The target is the ArnR1-like winged helix-turn-helix domain-containing protein from Candidatus Bathyarchaeota archaeon: MKLDFPSGRRGSLVITVTILRAARKGMLKTHLISSVSLSCEQFNRYLGFLKAKGFVEGYGRLYKTTEKGLELISEFESSPLTRSVLTT
The binder we started from, a 66-residue minibinder: HSEEDRMEEEYLRAMARRVMRRIRRLERELERAGGADAERIRRELEVKKVALELVLRFLEELRKAQ

Co-folded model of the target and the binder:
Amino acid sequence: MKLDFPSGRRGSLVITVTILRAARKGMLKTHLISSVSLSCEQFNRYLGFLKAKGFVEGYGRLYKTTEKGLELISEFESSPLTRSVLTT
Amino acid sequence: HSEEDRMEEEYLRAMARRVMRRIRRLERELERAGGADAERIRRELEVKKVALELVLRFLEELRKAQ
């Protein structure tokens, strides 16, 4: 699945990292949607991509970042971009 | 600000170059690997390739915003 989302200053990279960080210890889907300010449809596209690639897994309504997902965000955690995402 | 945007762009370009080098190194290692090592390398490659795609897409978005 290709990333095909509308972009702004907080494009697909920022949204992806935000979701993965928010779900590190498990989080309800409704809370994840609120954390990124996306419509349900847009969020489901991100979630579908992340689940398909094995970066996130679901247990009912709870979603948790996998070890593979943690590896993905580690590529960005020391950058000014990830600091901005982390402090929000 | 425009200077902050330029610094962010340069950081992302450096990150993209670093990730591309890691991908090329892993691809060479995969050619010599077998069994569990090959599977580990393929998994790592998948993660790095997704990371690269995200960085390149963000760079494109930054360029268009300027």

Winged helix-turn-helix domains are best known for binding DNA. Here the binder laid two helices against the target. The middle of helix 2 faced an oily patch that included the target's Leu13, Leu72 and Phe76, while charged binder residues met the target's Lys68 and Glu75 alongside. Further down helix 2, Arg57 and Phe58 reached the target's Leu3, Leu13 and Leu81. On helix 1, Tyr11 touched the target's Ser79 and Pro80.

Everything that follows, structures and effects on binding alike, was computed from predicted models of the interface; nothing was measured, and whether any of these designs binds is unknown. Each step was compared with the current lead, which at first was the starting design.

## Step 1

We began with Val19Leu + Val55Thr, one mutation on each helix. Computed binding stayed about level, so the current lead was kept. Leu19 touched the target's Glu75 only lightly, as Val19 had. On helix 2, Val55 had packed against the target's Phe76, and Thr55 made only light contact with Phe76 and Leu13. Threonine is close to valine in size, which may be why so little changed.

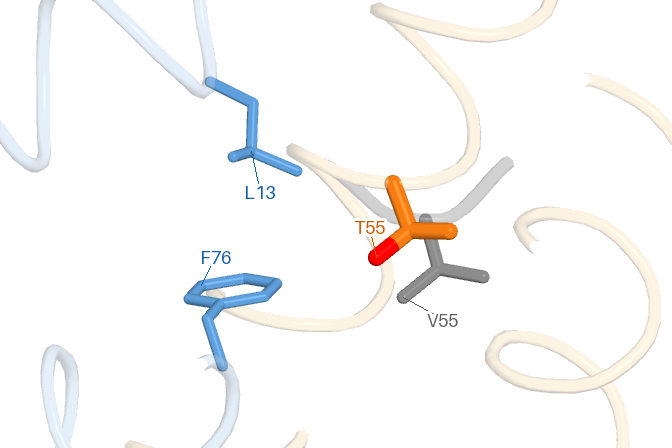
Val55Thr beside the target's Leu13 and Phe76, with the old side chain in gray, the new one in orange and the target's residues in blue. In every panel, a dashed line is a polar contact in that particular model; the description keeps to bonds found in a majority of the models.

## Step 2

Next came Tyr11His + Phe58Lys. Computed binding went up, and both mutations were carried into the new current lead. His11, on helix 1, moved from the target's Ser79 and Pro80 to Leu81. Phe58, on helix 2, had packed on the target's Leu13, Val14 and Leu81; Lys58 kept Leu13 and added a hydrogen bond to the backbone of Arg10. A polar side chain probably suits this loop edge better, though the pair was never split.

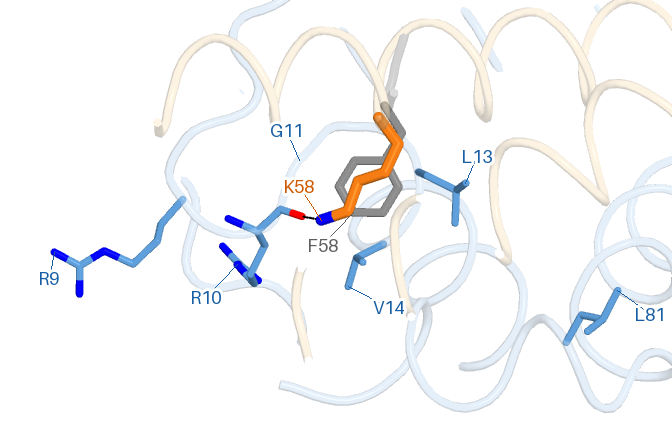
Phe58Lys near the target's Arg9, Arg10, Gly11, Leu13, Val14 and Leu81.

## Step 3

Two charged residues on helix 2 then became hydrophobic: Glu46Ile + Arg57Phe. Computed binding fell a long way, and the current lead stood. Glu46 had paired with the target's Lys53 and Lys68, and Arg57 had packed on Leu3 and hydrogen-bonded to its backbone. The model could not place the new version reliably, so its contacts can't be read. Losing two charged groups at once may have hurt, but which mattered more is open.

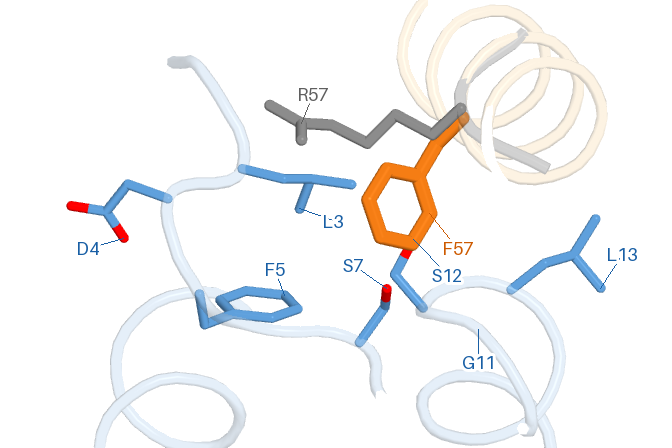
Arg57Phe laid onto the earlier design's pose, near the target's Leu3, Asp4, Phe5, Ser7, Gly11, Ser12 and Leu13.

## Step 4

The next set was Ala14Pro + Glu53Leu + Leu54Ile. Computed binding dropped sharply, and the current lead was unchanged. Ala14, on helix 1, had no steady contact with the target. On helix 2, Glu53 had held Leu3, while Leu54 sat among the target's Leu3, Ser12, Leu13, Thr16, Leu72 and Phe76. Again no trustworthy placement emerged. Proline inside a helix usually disturbs it, so Ala14Pro is a natural suspect, but nothing here isolates it.

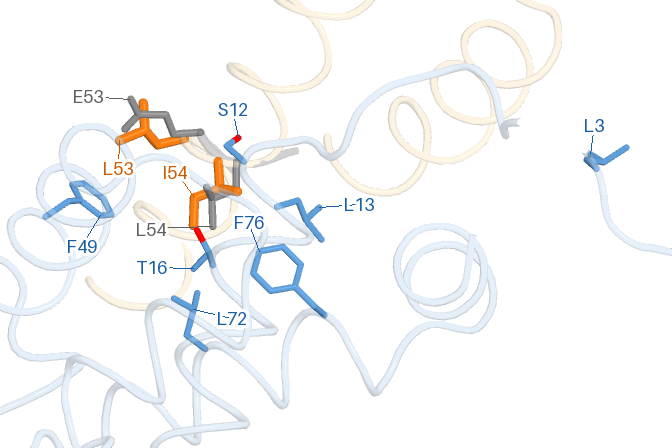
Glu53Leu and Leu54Ile near the target's Leu3, Ser12, Leu13, Thr16, Phe49, Leu72 and Phe76.

## Step 5

All three mutations now fell on helix 2: Arg43Val + Lys58Leu + Glu61His. The result was a large fall in computed binding, and the current lead held its place. Val43 still packed on the target's Lys68 but lost Arg43's salt bridge with Glu71. Leu58 gave up the hydrogen bond to Arg10's backbone for light touches on Arg10, Leu13 and Val85. His61 exchanged a hydrogen bond with Ser7 for one to Gly8's backbone, and packed on Arg9. The likeliest cost was in the polar contacts that valine and leucine cannot make.

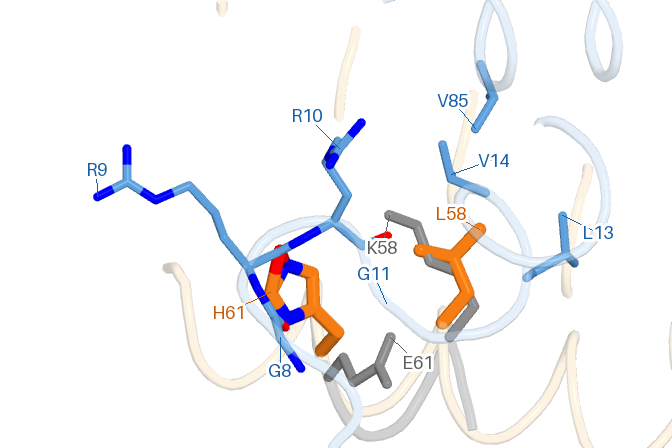
Lys58Leu and Glu61His near the target's Gly8, Arg9, Arg10, Gly11, Leu13, Val14 and Val85.

## Step 6

Glu8Asp + Glu46Val tested one acid on each helix. Computed binding barely moved, so neither mutation was kept. Asp8 packed on the target's Val85 just as Glu8 had. Val46 lost the salt bridges with Lys53 and Lys68 but still lay against Lys68. That remaining contact may have made up for the lost charge.

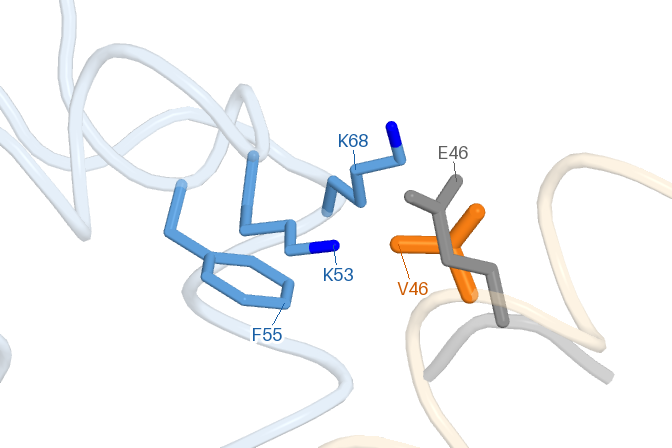
Glu46Val near the target's Lys53, Phe55 and Lys68.

## Step 7

Arg43Asn + Leu54Phe followed, both on helix 2. Computed binding went down, and the current lead remained. Asn43 lost the salt bridge with the target's Glu71 and touched Lys68 only lightly. Phe54 still met Ser12, Leu13 and Thr16, but swapped Leu3, Leu72 and Phe76 for Phe5 and Phe49. Nearby, Arg57 lost its hydrogen bond to Leu3's backbone. The larger phenylalanine probably forced some of this rearrangement.

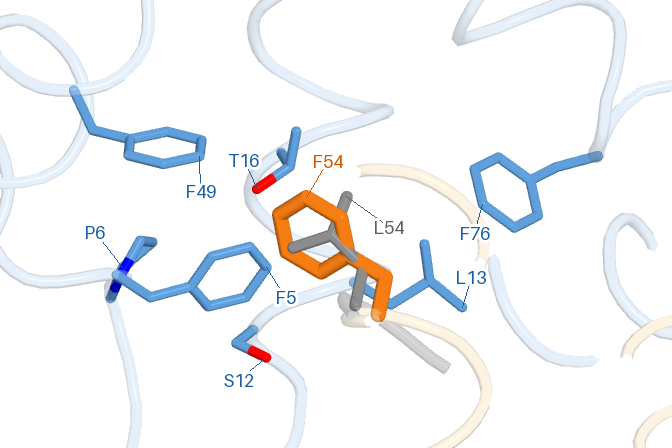
Leu54Phe near the target's Phe5, Pro6, Ser12, Leu13, Thr16, Phe49 and Phe76.

## Step 8

The charge pattern was altered next, with Leu12Lys + Arg43Asp + Lys48Asn. Computed binding fell steeply, leaving the current lead in place. Leu12, on helix 1, had no steady contact, but on helix 2 Arg43 had paired with the target's Glu71 and Lys48 with Glu75. The new version had no dependable placement. Asp43 would bring negative charge towards an acidic stretch of the target, which plausibly works against binding.

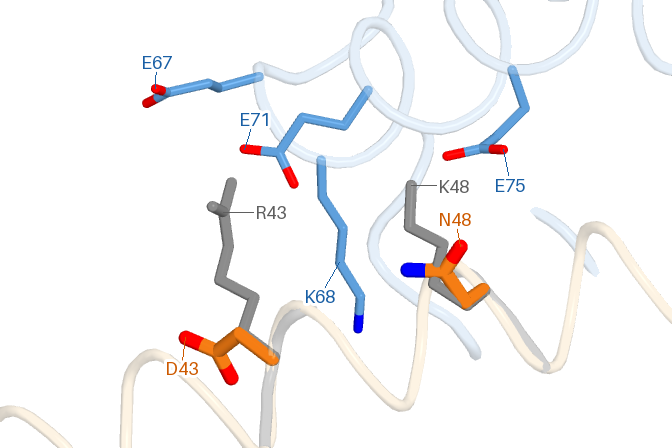
Arg43Asp and Lys48Asn laid onto the earlier design's pose, near the target's Glu67, Lys68, Glu71 and Glu75.

## Step 9

Val19Tyr + Glu39Arg put one new side chain on helix 1 and one near the start of helix 2. Computed binding rose, and both became part of the current lead. Val19 had only brushed the target's Glu75; Tyr19 packed on it and formed a hydrogen bond. Position 39 had no steady contact before or after. Tyrosine's reach and its hydroxyl group offer a reasonable explanation, although Glu39Arg came along with it.

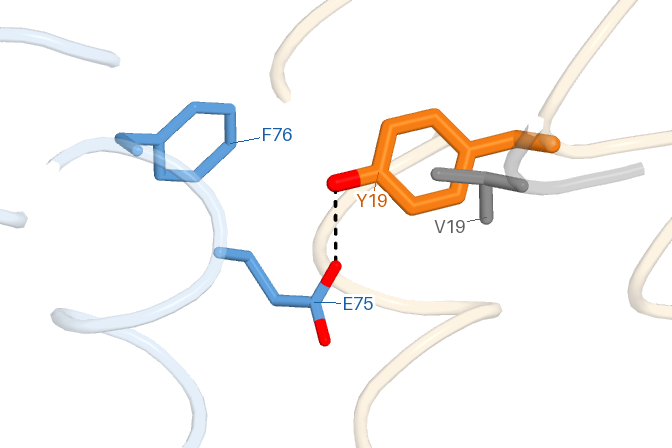
Val19Tyr near the target's Glu75 and Phe76.

## Step 10

Two phenylalanines went onto helix 2 as Lys48Phe + Glu61Phe. Computed binding sank far below the current lead, which was retained. Phe48 still packed on the target's Glu75 but lost the salt bridge. Glu61 had hydrogen-bonded to Ser12, at both its side chain and its backbone, and packed on Gly11; Phe61 packed on Arg9 instead. Phenylalanine cannot replace those polar contacts, which probably explains part of the fall.

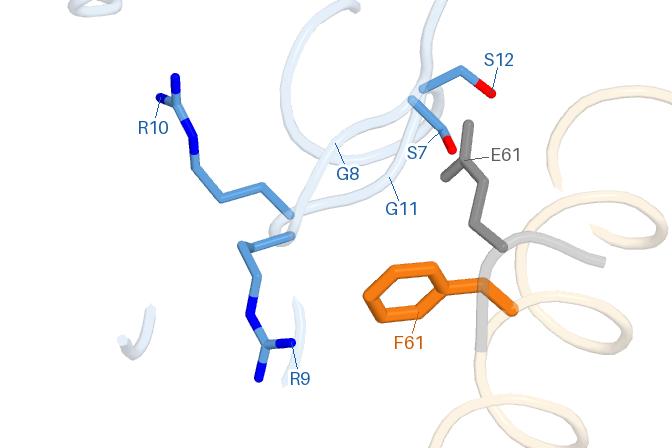
Glu61Phe near the target's Ser7, Gly8, Arg9, Arg10, Gly11 and Ser12.

## Step 11

Tyr19Ala + Glu46Leu came next, one mutation per helix. Computed binding went down, and the current lead survived. Ala19 had no steady contact, so both the packing and the hydrogen bond with the target's Glu75 were gone. Leu46 kept its packing on Lys68 without the salt bridge. Alanine is probably too short to reach Glu75, but the two effects were not separated.

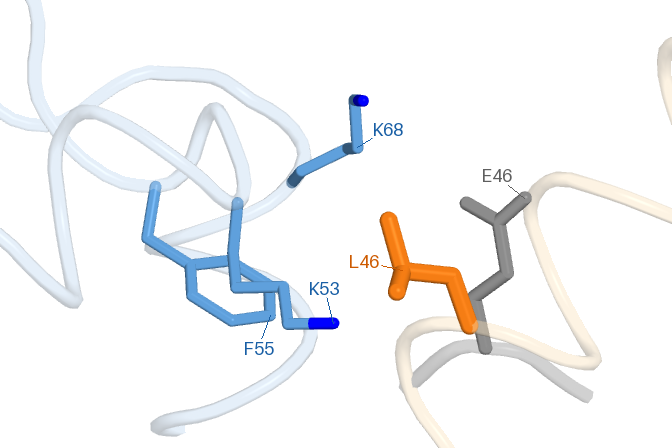
Glu46Leu near the target's Lys53, Phe55 and Lys68.

## Step 12

Three positions changed in Tyr19Ile + Leu54Gln + Val55Leu. Computed binding fell heavily, and none of the three was kept. Ile19 touched the target's Glu75 only lightly. Gln54 gained hydrogen bonds to Ser12 and to Leu13's backbone, but lost the packing on Thr16, Leu72 and Phe76. Leu55 kept Phe76 and added Leu13. Putting a polar side chain in an oily pocket was likely part of the trouble.

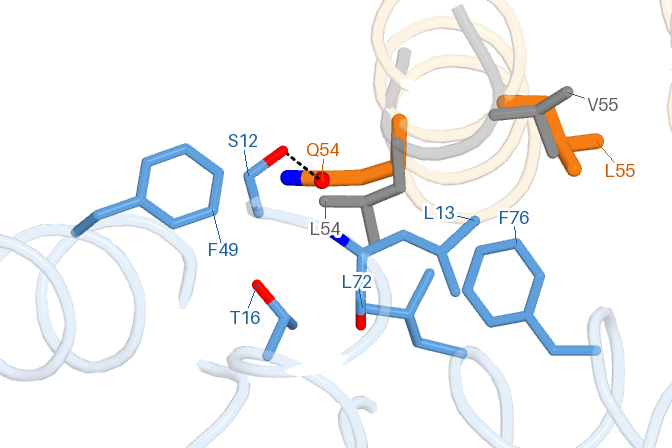
Leu54Gln and Val55Leu near the target's Ser12, Leu13, Thr16, Phe49, Leu72 and Phe76.

## Step 13

Arg43Asn + Glu46Gln took the charge off two neighbouring positions on helix 2. Computed binding was essentially unchanged, and the current lead stayed. Asn43 lost salt bridges with the target's Glu67 and Glu71, keeping a light touch on Lys68. Gln46 replaced its salt bridge to Lys68 with a hydrogen bond. Those remaining polar contacts may have been enough.

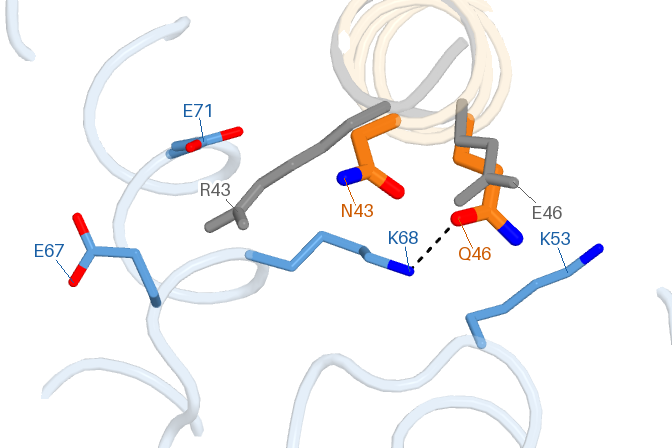
Arg43Asn and Glu46Gln near the target's Lys53, Glu67, Lys68 and Glu71.

## Step 14

Glu8Ala + Ala51Leu made one side chain smaller and another larger. Computed binding plunged, and the current lead was kept. Glu8, on helix 1, had no steady contact at this stage. Ala51, on helix 2, had packed closely on the target's Glu75 and Phe76. The model gave no reliable placement for the pair. Leucine is much bulkier than alanine, so crowding is a fair guess.

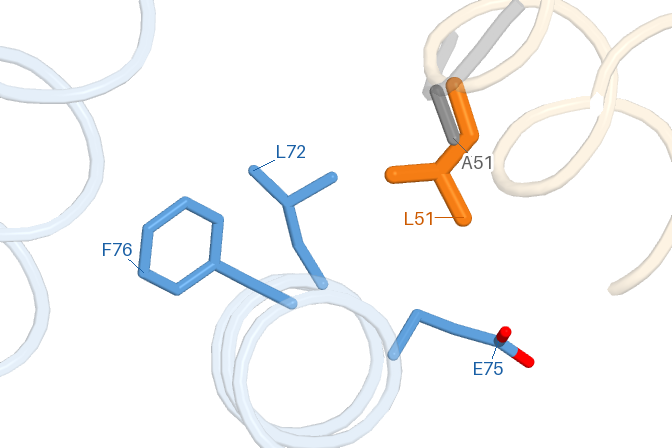
Ala51Leu near the target's Leu72, Glu75 and Phe76.

## Step 15

Glu8Ile + Glu46Asp + Arg57Asp followed. Computed binding improved, and all three joined the current lead. Ile8 packed on the target's Thr88, where Glu8 had made no steady contact. Asp46 kept both the packing and the salt bridge with Lys68. Asp57 hydrogen-bonded to Ser12, which Arg57 had only grazed. Some contacts elsewhere disappeared, including Met15 on Val85. The new contacts at 8 and 57 may account for the gain, but the trio was never separated.

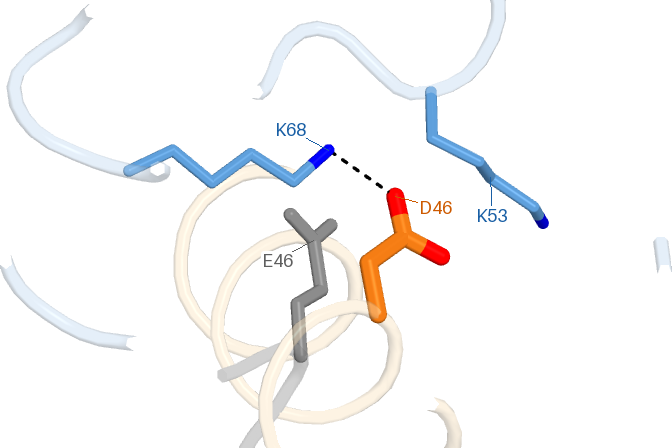
Glu46Asp near the target's Lys53 and Lys68.

## Step 16

Last came Glu4Met + Val50Ala. Computed binding hardly shifted, so the current lead did not change. Met4, like Glu4, had no steady contact. Ala50 still packed on the target's Phe55 and Leu72 but lost Phe49. The contacts that remained may have covered for the smaller side chain.

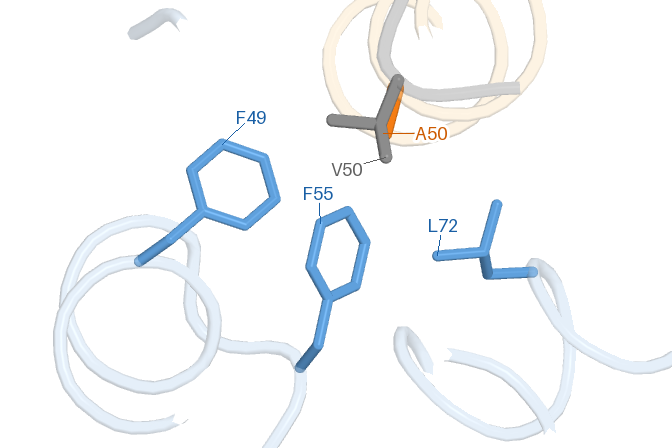
Val50Ala near the target's Phe49, Phe55 and Leu72.

## What this target wants

The overall best was therefore the design from step 15, with computed binding far above the start. It carried Glu8Ile, Tyr11His, Val19Tyr, Glu39Arg, Glu46Asp, Arg57Asp and Phe58Lys: HSEEDRMIEEHLRAMARRYMRRIRRLERELERAGGADARRIRRELDVKKVALELVLDKLEELRKAQ

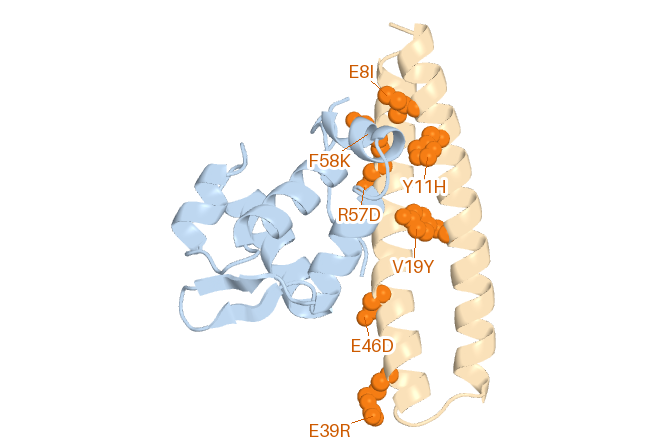
The whole final complex, with the target in pale blue, the binder in pale orange and the side chains that differ from the start as orange spheres.

The predictions favored an oily strip along helix 2, with Val47, Val50, Ala51, Leu54 and Val55 against the target's Leu13, Leu72 and Phe76. Leucine looked best at 54: isoleucine, phenylalanine and glutamine all came out lower, though always alongside other mutations. Position 51 probably needs to stay small, while 50 accepted alanine and 55 accepted threonine.

Around that strip, the predictions favored polar partners. Lys48 paired with the target's Glu75, and both sets that replaced it fell far. Tyr19 reached the same glutamate, and alanine or isoleucine there came with losses. Lysine at 58 did better than phenylalanine or leucine, and Glu61 seemed worth keeping for its hydrogen bonds near Gly11 and Ser12; here too, other mutations were always present.

Positions 43 and 46 were more forgiving. Asparagine at 43 with glutamine at 46 cost nothing, and neither did valine at 46 beside Glu8Asp. An acid at 46 still suits Lys68, whereas an acid at 43, facing the target's glutamates, is best avoided.

The main things to avoid, then, are bulk at 51, a polar side chain at 54, and greasy replacements at 48, 58 and 61. Each is what the predictions favor, and still needs testing at the bench.